A nanobody against holo-[acyl-carrier-protein] synthase, one step at a time

The target is holo-[acyl-carrier-protein] synthase from Aeromicrobium, possibly one domain of it: MTPGVACGVDIVSVDRIRAAVERSGPRFLEKYWTQDELAYCAGRPERLAARWAAKEAAMKVLEGGFDRFDPLSIEVRRDAGGVPRLELAADAADHAREVGLASWSLSLSHEREHAVAMVTALRWPTSS
The binder is a nanobody, numbered here straight along its chain, and it starts as: QVQLQESGGGLVQAGGSLRLSCAASGRTEDISSMGWFRKAPGKEREFVAAIFLRNETTYYADSVKGRFAFSRDNAKNTVYLQMNSLKPEDTAVYYCVAFDPRRRRRSHKNEAEYWGQGTQVTVSS

The two are predicted to dock like this:
């Protein structure tokens, strides 16, 4: 069996994220972003939107959505060099192991109106 | 169970200031954030400001940014909202809210939240 590459991409309107924050505040914020993500974003809707896009892109690789995976189980962290990385936990991490997804990579970009994220993972044969 | 006690509302002229306070008591160790919502007659309840307690990160609605500021009592679960340059449009009942994410359920919008009774802020023109 040959390993493959799974990928997902998502683009998110910054204004839609801003509007949801304005309407719902912490109810919306704490549902979709971890405390560390909220601290990094520091109220900037473009940063929130980029992490939303990252979670959506990761969900596409997992072949699910927010109704199946807790958005907090997919976290954008930064390594020592400031490079964004995905960290999976709980149900998302369990599913990734079940289907042989590993070696996750993340790239983010944003402008004033939109944020985009691309996520890739390697698919390995699972042993029995 | 968490109880929230607001104070500091009142009547003030446009351009004036008020300071709201909210003290949380009870089982407060799991509160992740505290914040303020407001409800004006004929309008939907709207977010005003919040502080996320782990990192003391503050978020503000655009309509109050630069005029309202959060602070926190270091010793207690008490937050303050300093409201400066008040406008008649700020007239509303202000509710303190505390969030406990461990009790959150995705389909139950009220499970993670505790609400105060509200305090009236009236800004005369």
């Amino acid at each position: 069996m040959t390993p493959g590459v799974a990928c997902g991409v998502d683009i998110v309107s910054v204004d839609r994220i801003r509007a949801a924050v304005e309407r719902s505040g912490p109810r919306f914020l704490e549902k979709y972003w971890t405390q560390d993500e909220l601290a990094y974003c520091a109220g900037r809707p473009e940063r929130l939107a980029a992490r939303w896009a990252a979670k959506e892109a990761a969900m596409k690789v997992l072949e699910g959505g927010f109704d199946r995976f807790d958005p907090l189980s997919i976290e954008v962290r930064r390594d020592a060099g400031g490079v964004p990385r995905l960290e999976l936990a709980a149900d998302a991490a369990d599913h990734a192991r079940e289907v042989g997804l590993a070696s996750w990579s993340l790239s983010l970009s944003h402008e004033r109106e939109h944020a985009v994220a691309m996520v890739t993972a390697l698919r390995w044969p699972t042993s029995s | 169970q968490v109880q929230l006690q607001e104070s500091g509302g009142g009547l003030v002229q446009a351009g004036g200031s008020l300071r709201l306070s909210c003290a949380a008591s009870g089982r407060t160790e799991d509160i992740s954030s505290m914040g303020w919502f407001r409800k004006a007659p004929g309008k939907e309840r709207e977010f005003v400001a919040a502080i996320f307690l782990r990192n003391e990160t503050t978020y503000y609605a655009d309509s109050v940014k630069g005029r309202f500021a959060f602070s926190r009592d270091n010793a207690k679960n008490t937050v303050y909202l300093q409201m400066n340059s008040l406008k008649p449009e700020d007239t509303a009942v202000y509710y303190c809210v505390a969030f406990d994410p461990r009790r959150r359920r995705r389909s139950h919008k009220n499970e993670a939240e505790y609400w105060g009774q509200g305090t009236q802020v009236t800004v005369s023109s």
Structures and binding changes alike were computed, the latter judged by how a structure prediction model rated each interface, and nothing was measured in the lab.

The first step made two mutations in CDR3, the nanobody's long third loop: R104W and K109R. Together they were predicted to be tolerated, with no real change, so the working design stayed as it was. R104 had formed a salt bridge with the target's E30. W104 lay against the target's K31 instead, while R109 made only slight contact with K31, where K109 had touched nothing steadily. The broad surface of tryptophan may have made up for the lost charge pair.

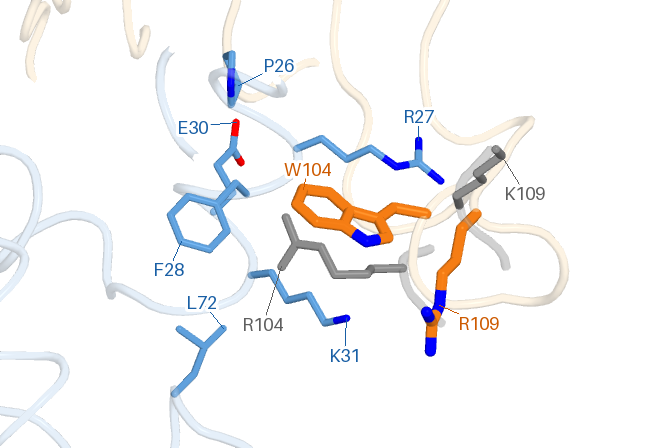
R104W and K109R near the target's E30 and K31, with old side chains in gray, new ones in orange and target residues in blue. The close-ups each come from a single predicted structure, whose polar contacts are dashed; the description keeps to bonds found in a majority of the models.

The second step paired S33I in CDR1 with R54N in CDR2. Computed binding went down sharply, and neither mutation was kept. In the working design, S33 hydrogen-bonded to the target's E30, while R54 packed against Q35 and paired its charge with D36. The model could not place the variant with confidence, so there are no new contacts to read. A likely reason is lost polarity and charge: isoleucine cannot form the hydrogen bond, and asparagine cannot form the salt bridge. The two effects cannot be separated here.

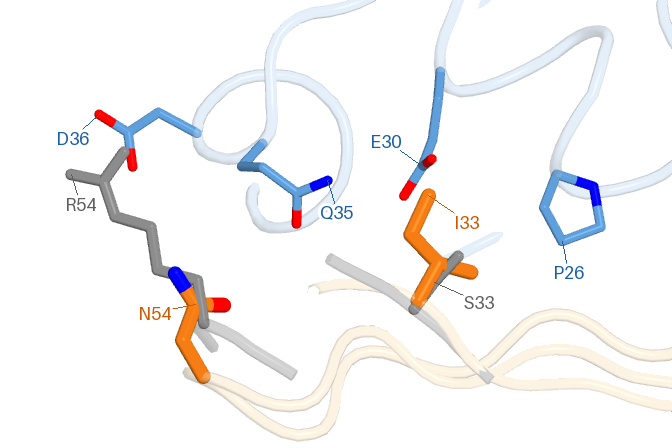
S33I and R54N laid onto the earlier pose, near the target's E30, Q35 and D36.

Next came R54K in CDR2 with K109H in CDR3. This pair was predicted to be advantageous, and both mutations joined the working design. K54 kept the packing on the target's Q35 and the salt bridge with D36, and its backbone gained a hydrogen bond to Q35. The backbones of S32 and L53 gained bonds to Q35 as well, while the framework residue F47 lost its packing on V21 and E22. H109 still had no steady contact. Lysine probably suits this spot because it keeps arginine's positive charge beside D36, though the step does not show which mutation brought the gain.

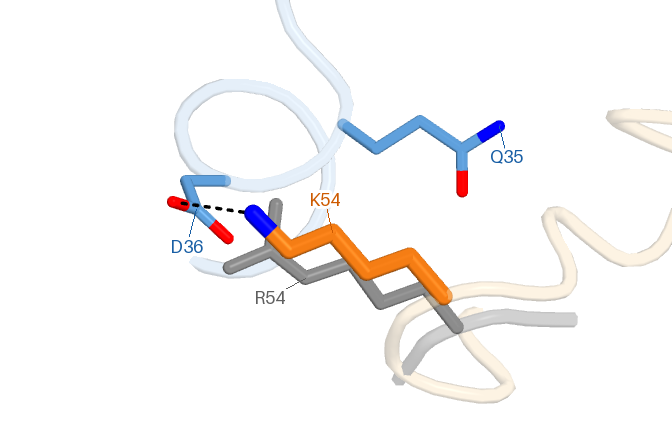
R54K beside the target's Q35 and D36.

The fourth step tried S32T in CDR1 and F99Y in CDR3. Predicted affinity was about level, and the working design was left unchanged. T32 kept both of S32's links, a hydrogen bond to the target's E30 and a backbone bond to Q35. Y99 packed on R27 and E30, where F99 had packed on P26 and R27. Both swaps are conservative, since threonine keeps the hydroxyl and tyrosine keeps the aromatic ring, which may be why little changed.

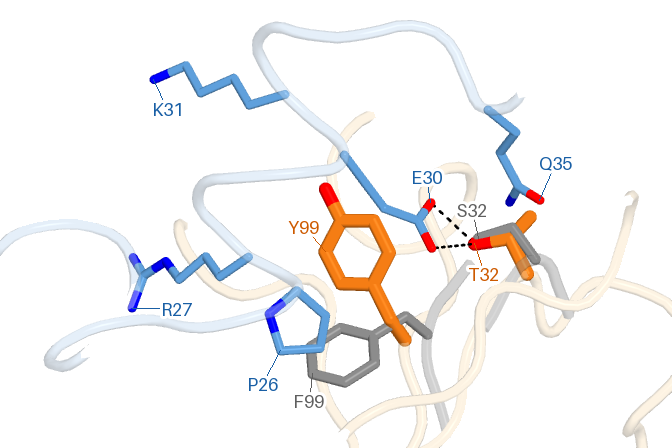
S32T and F99Y near the target's P26, R27, E30 and Q35.

Four mutations were then made at once: S32I, F52K, L53M and Y59F. The set was predicted to be strongly damaging and was dropped. Before the change, F52 in CDR2 sat against the target's P26, L29, E30, Q35 and L38. Y59, also in CDR2, packed on L29, L38, A42 and G43, and its side chain hydrogen-bonded to the backbone of L38 and G43. The variant had no reliable pose. One plausible cost is the charge of K52 in a largely nonpolar patch, but F59 also lacks tyrosine's hydroxyl, and I32 cannot make S32's side-chain bond to E30.

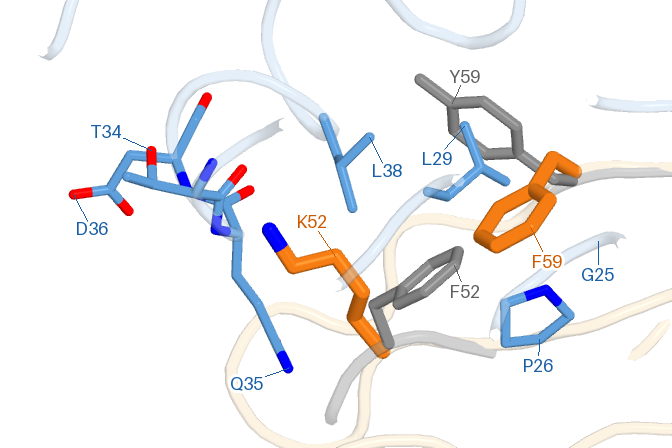
F52K and Y59F laid onto the earlier pose, near the target's P26, L29 and L38.

The sixth step combined S32N, T57E, F99H and P101V. It was expected to hurt binding badly, and none of it was carried forward. T57 in CDR2 had packed on the target's A39, F99 had covered P26 and R27, and P101 in CDR3 had no steady contact. The model gave no trustworthy placement for the new side chains. E57 would bring a charge to a spot that had rested on a small nonpolar alanine, which may be part of the problem, though any of the four could share the blame.

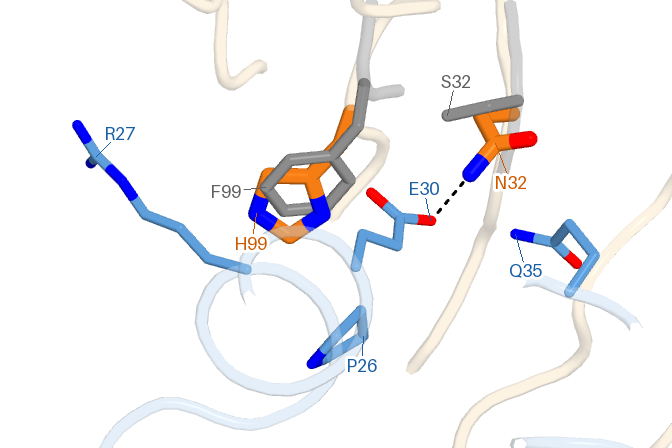
S32N and F99H near the target's P26, R27, E30 and Q35.

Two CDR2 mutations followed, L53Q and Y59W. The variant was predicted to bind far more weakly, so the working design stood. This time the new contacts can be read. W59 still packed on the target's L29 and G43 and reached C41 and L48, but it lost L38, A42 and both hydrogen bonds to the target's backbone. Q53 only grazed Q35, and the backbone bond that L53 had made there was gone. Tryptophan keeps an aromatic surface but has no hydroxyl, which fits the lost bonds at 59.

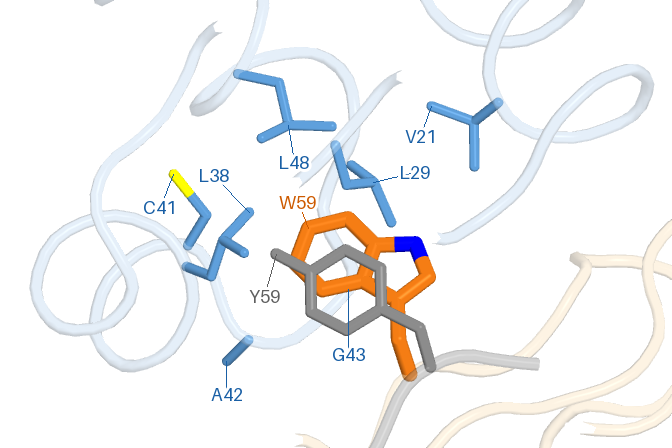
Y59W among the target's L29, L38, C41, G43 and L48.

The eighth step brought together Y59R, F99Y, P101E and R105H. Computed binding fell heavily, and all four were discarded. Besides the contacts of Y59 and F99 already described, R105 in CDR3 had packed on the target's L72. No confident arrangement came back for the variant. F99Y had been tolerated beside S32T, so suspicion falls more on the other three. R59 would put a charge against L29 and L38 in place of an aromatic ring, a likely but unproven cause.

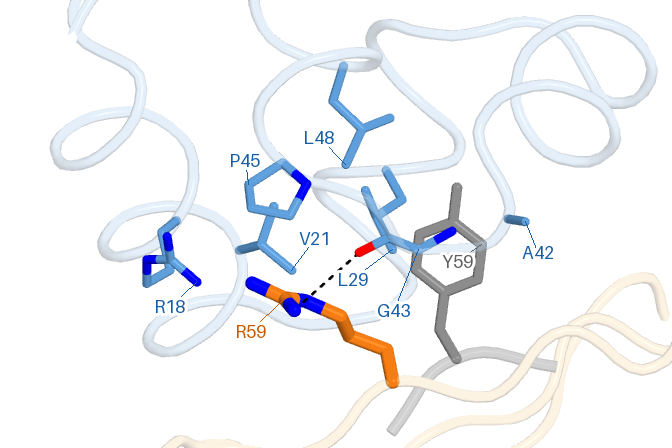
Y59R near the target's L29, A42, G43 and L48.

Next, F52R, T57W and Y59V in CDR2 were joined by E113G in CDR3. Predicted affinity was much lower, and the working design did not change. E113 had formed a salt bridge with the target's R27, which glycine, having no side chain, cannot replace. The pose was again too uncertain to read. The set also removed the aromatic rings at 52 and 59 together, and that loss of flat nonpolar surface is a reasonable suspect.

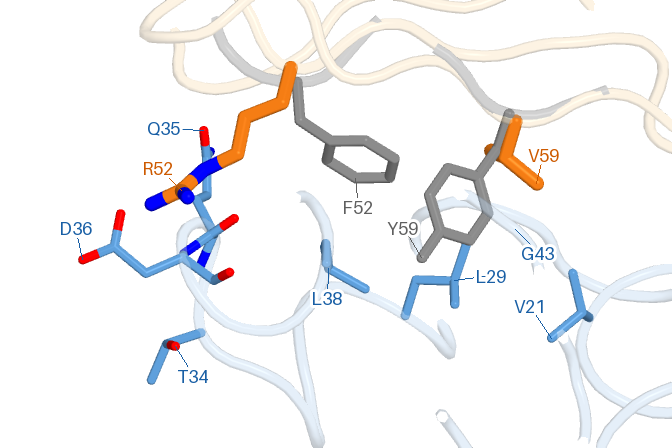
F52R and Y59V laid onto the earlier pose, near the target's L29, Q35, L38 and G43.

The tenth step was F52W, L53I, T57P and P101Y. It too was predicted to be very damaging, and it was set aside. Yet many contacts survived. W52 packed on the target's P26, L29, E30 and L38 and added a hydrogen bond to E30, P57 packed on L38 and A39, and Y101 reached R27 and E30. The losses included the backbone bonds from S32, L53 and K54 to Q35. These contacts do not explain so large a drop.

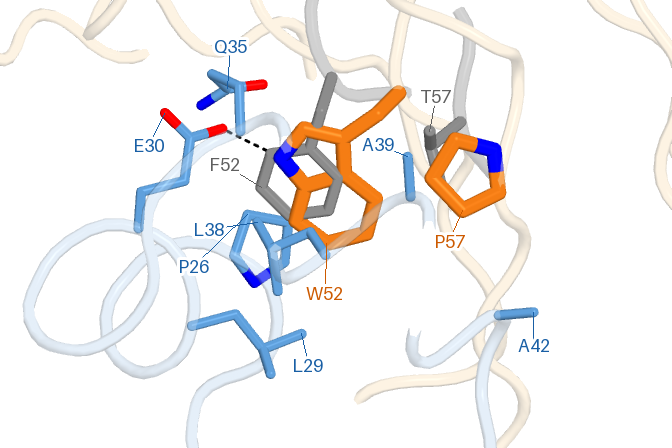
F52W and T57P near the target's P26, L29, E30, L38 and A39.

S32T and F99Y then returned, now with N55V in CDR2 and P101F in CDR3. The four were predicted to bind more tightly, and all became part of the working design. T32 held its hydrogen bond to the target's E30, and Y99 packed on P26 and R27. V55 packed on Q35 as well as A39, where N55 had touched only A39, and F101 covered R27 and E30, where P101 had touched nothing steadily. F47 regained V21 and E22, while the backbone bonds to Q35 were lost. Because S32T and F99Y had made little difference as a pair, the added nonpolar surface of V55 and F101 may have helped, but no variant isolates either one.

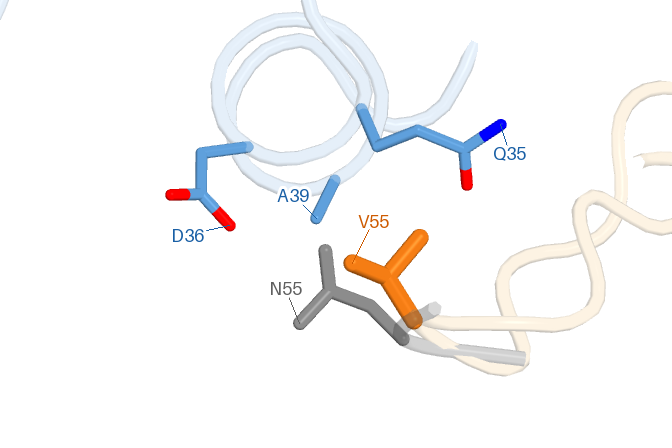
N55V beside the target's Q35 and A39.

The twelfth step tested V55I with T57V, both in CDR2. Computed binding barely moved, so V55 and T57 stayed. I55 kept the target's Q35 and A39 and also reached L38, while V57 packed on A39 just as T57 had. All of these side chains are branched and modest in size, which may be why they were interchangeable here.

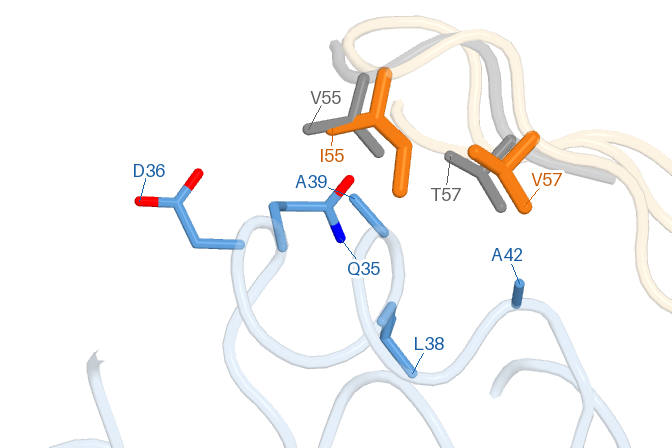
V55I and T57V near the target's Q35, L38 and A39.

S33M in CDR1 and F52I in CDR2 came next. The pair was expected to hurt greatly and was not adopted. M33 packed on the target's P26 and L29 but gave up the hydrogen bond to E30, and T32 lost its own bond to E30 too. I52 touched Q35 and L38 but no longer P26, L29 or E30. Isoleucine is nonpolar yet lacks the broad ring of phenylalanine, which could account for the thinner coverage.

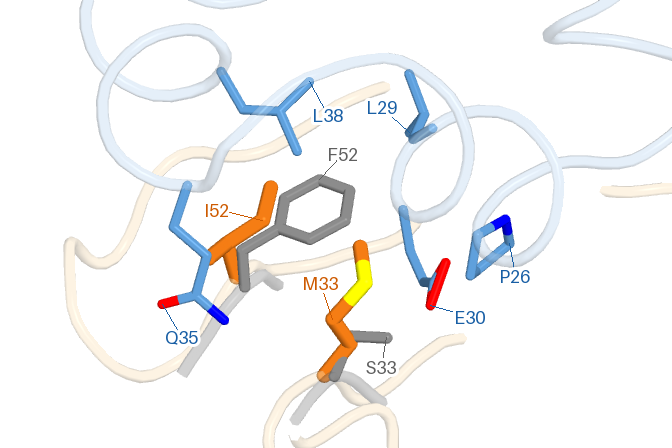
S33M and F52I near the target's P26, L29, E30, Q35 and L38.

The next step changed four contact residues: T32Q, V55L, Y99G and F101L. The result was predicted to bind much more weakly, and the working design was kept. T32 had been bonded to the target's E30, V55 packed on Q35 and A39, Y99 on P26 and R27, and F101 on R27 and E30. The model settled on no dependable pose. The plainest loss is at 99, where glycine offers no side chain to cover the target, but the others may have contributed.

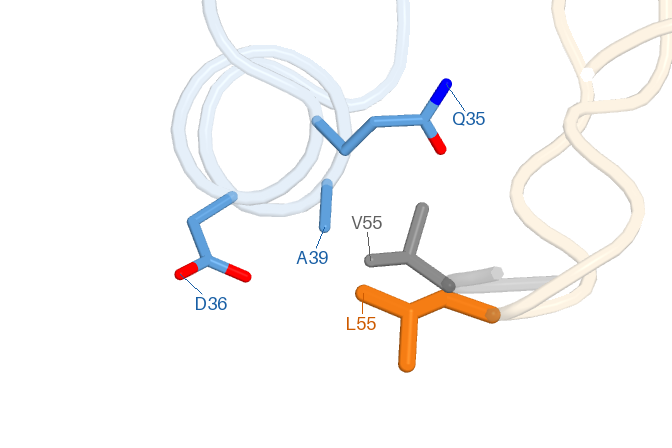
V55L laid onto the earlier pose, beside the target's Q35 and A39.

V55I was then tried again, with S107G, H109T and N110D in CDR3. The set was predicted to be neutral, and none of it was taken up. I55 again packed on the target's Q35, L38 and A39. H109 had only brushed D70, and T109 lost even that, while positions 107 and 110 had no steady contact before or after. With so little of the interface altered, a flat result is unsurprising.

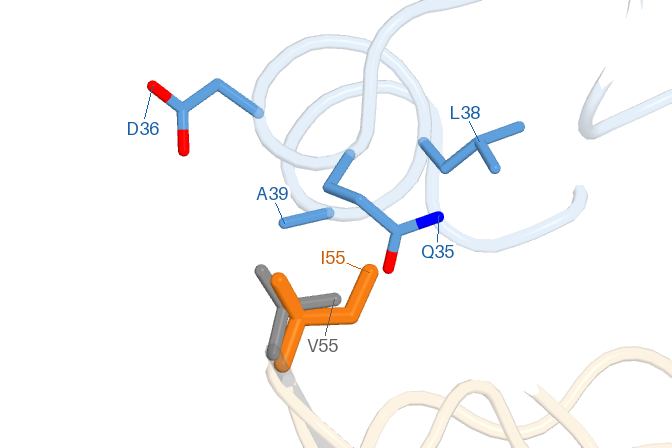
V55I near the target's Q35, L38 and A39.

The sixteenth step made L53T and K54Y in CDR2 with F101R and E113R in CDR3. Predicted affinity dropped steeply, and the working design held. F101 had packed on the target's R27 and E30, E113 had formed a salt bridge with R27, and K54 had only lightly touched Q35. The variant's placement was not reliable. R113 would set a positive charge where a negative one had faced R27, a probable source of repulsion, though not the only candidate.

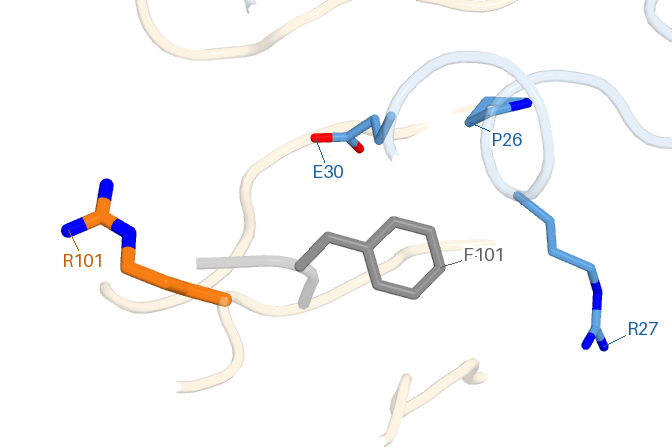
F101R laid onto the earlier pose, near the target's P26, R27 and E30.

T57V was then revisited alongside D100R, H108T and A112I in CDR3. This combination was expected to help, and all four mutations were carried into the working design. V57 kept T57's packing on the target's A39, and the three CDR3 newcomers made no steady contact. The gains were elsewhere: S33 packed on P26, Y99 on E30 and F101 on L72. The new side chains do not explain the improvement directly. They may have shifted how the loop rests, but that is a guess.

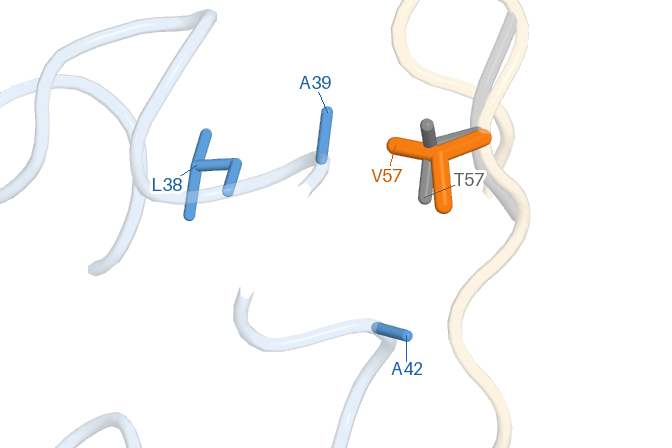
T57V near the target's L38, A39 and A42.

That was the final step, and its design is the best of the series, with predicted binding far better than the start: QVQLQESGGGLVQAGGSLRLSCAASGRTEDITSMGWFRKAPGKEREFVAAIFLKVEVTYYADSVKGRFAFSRDNAKNTVYLQMNSLKPEDTAVYYCVAYRFRRRRRSTHNEIEYWGQGTQVTVSS

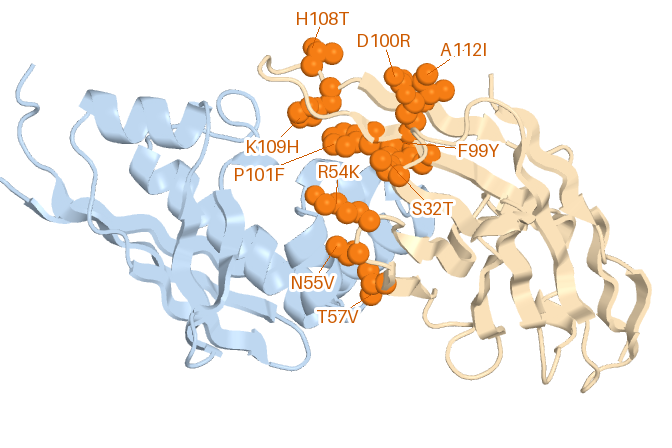
The whole final complex, with the target in pale blue, the binder in pale orange and the side chains that differ from the start as orange spheres.

What does this target seem to want? The predictions favor aromatic side chains in CDR2 over the nonpolar patch of P26, L29 and L38. F52 was the best choice seen there, and K, R, W and I all came in sets that fell badly. Y59 both packs and hydrogen-bonds to the target's backbone, and F, W, R and V all arrived with large losses. Next to them, small branched side chains suit the target's A39: V or I at 55, and T or V at 57.

Around E30, the predictions favor small hydroxyl residues, S or T at 32 and S at 33. In CDR3, an aromatic residue at 99, F or Y, covers P26 and R27, and F101 adds surface nearby. A negative charge at 113 suits R27. At 54, K or R is favored near Q35 and D36, although the final model shows K54 only packing on Q35. That model also has R103 pairing with D70 and E111 with R27 and K31, but neither position was ever varied.

The things to avoid are charges pushed into the nonpolar patch, the loss of the hydroxyls at 33 and 59, and a positive charge facing R27. Most of these warnings come from mutations made together, so they are better treated as leads to test singly than as settled rules.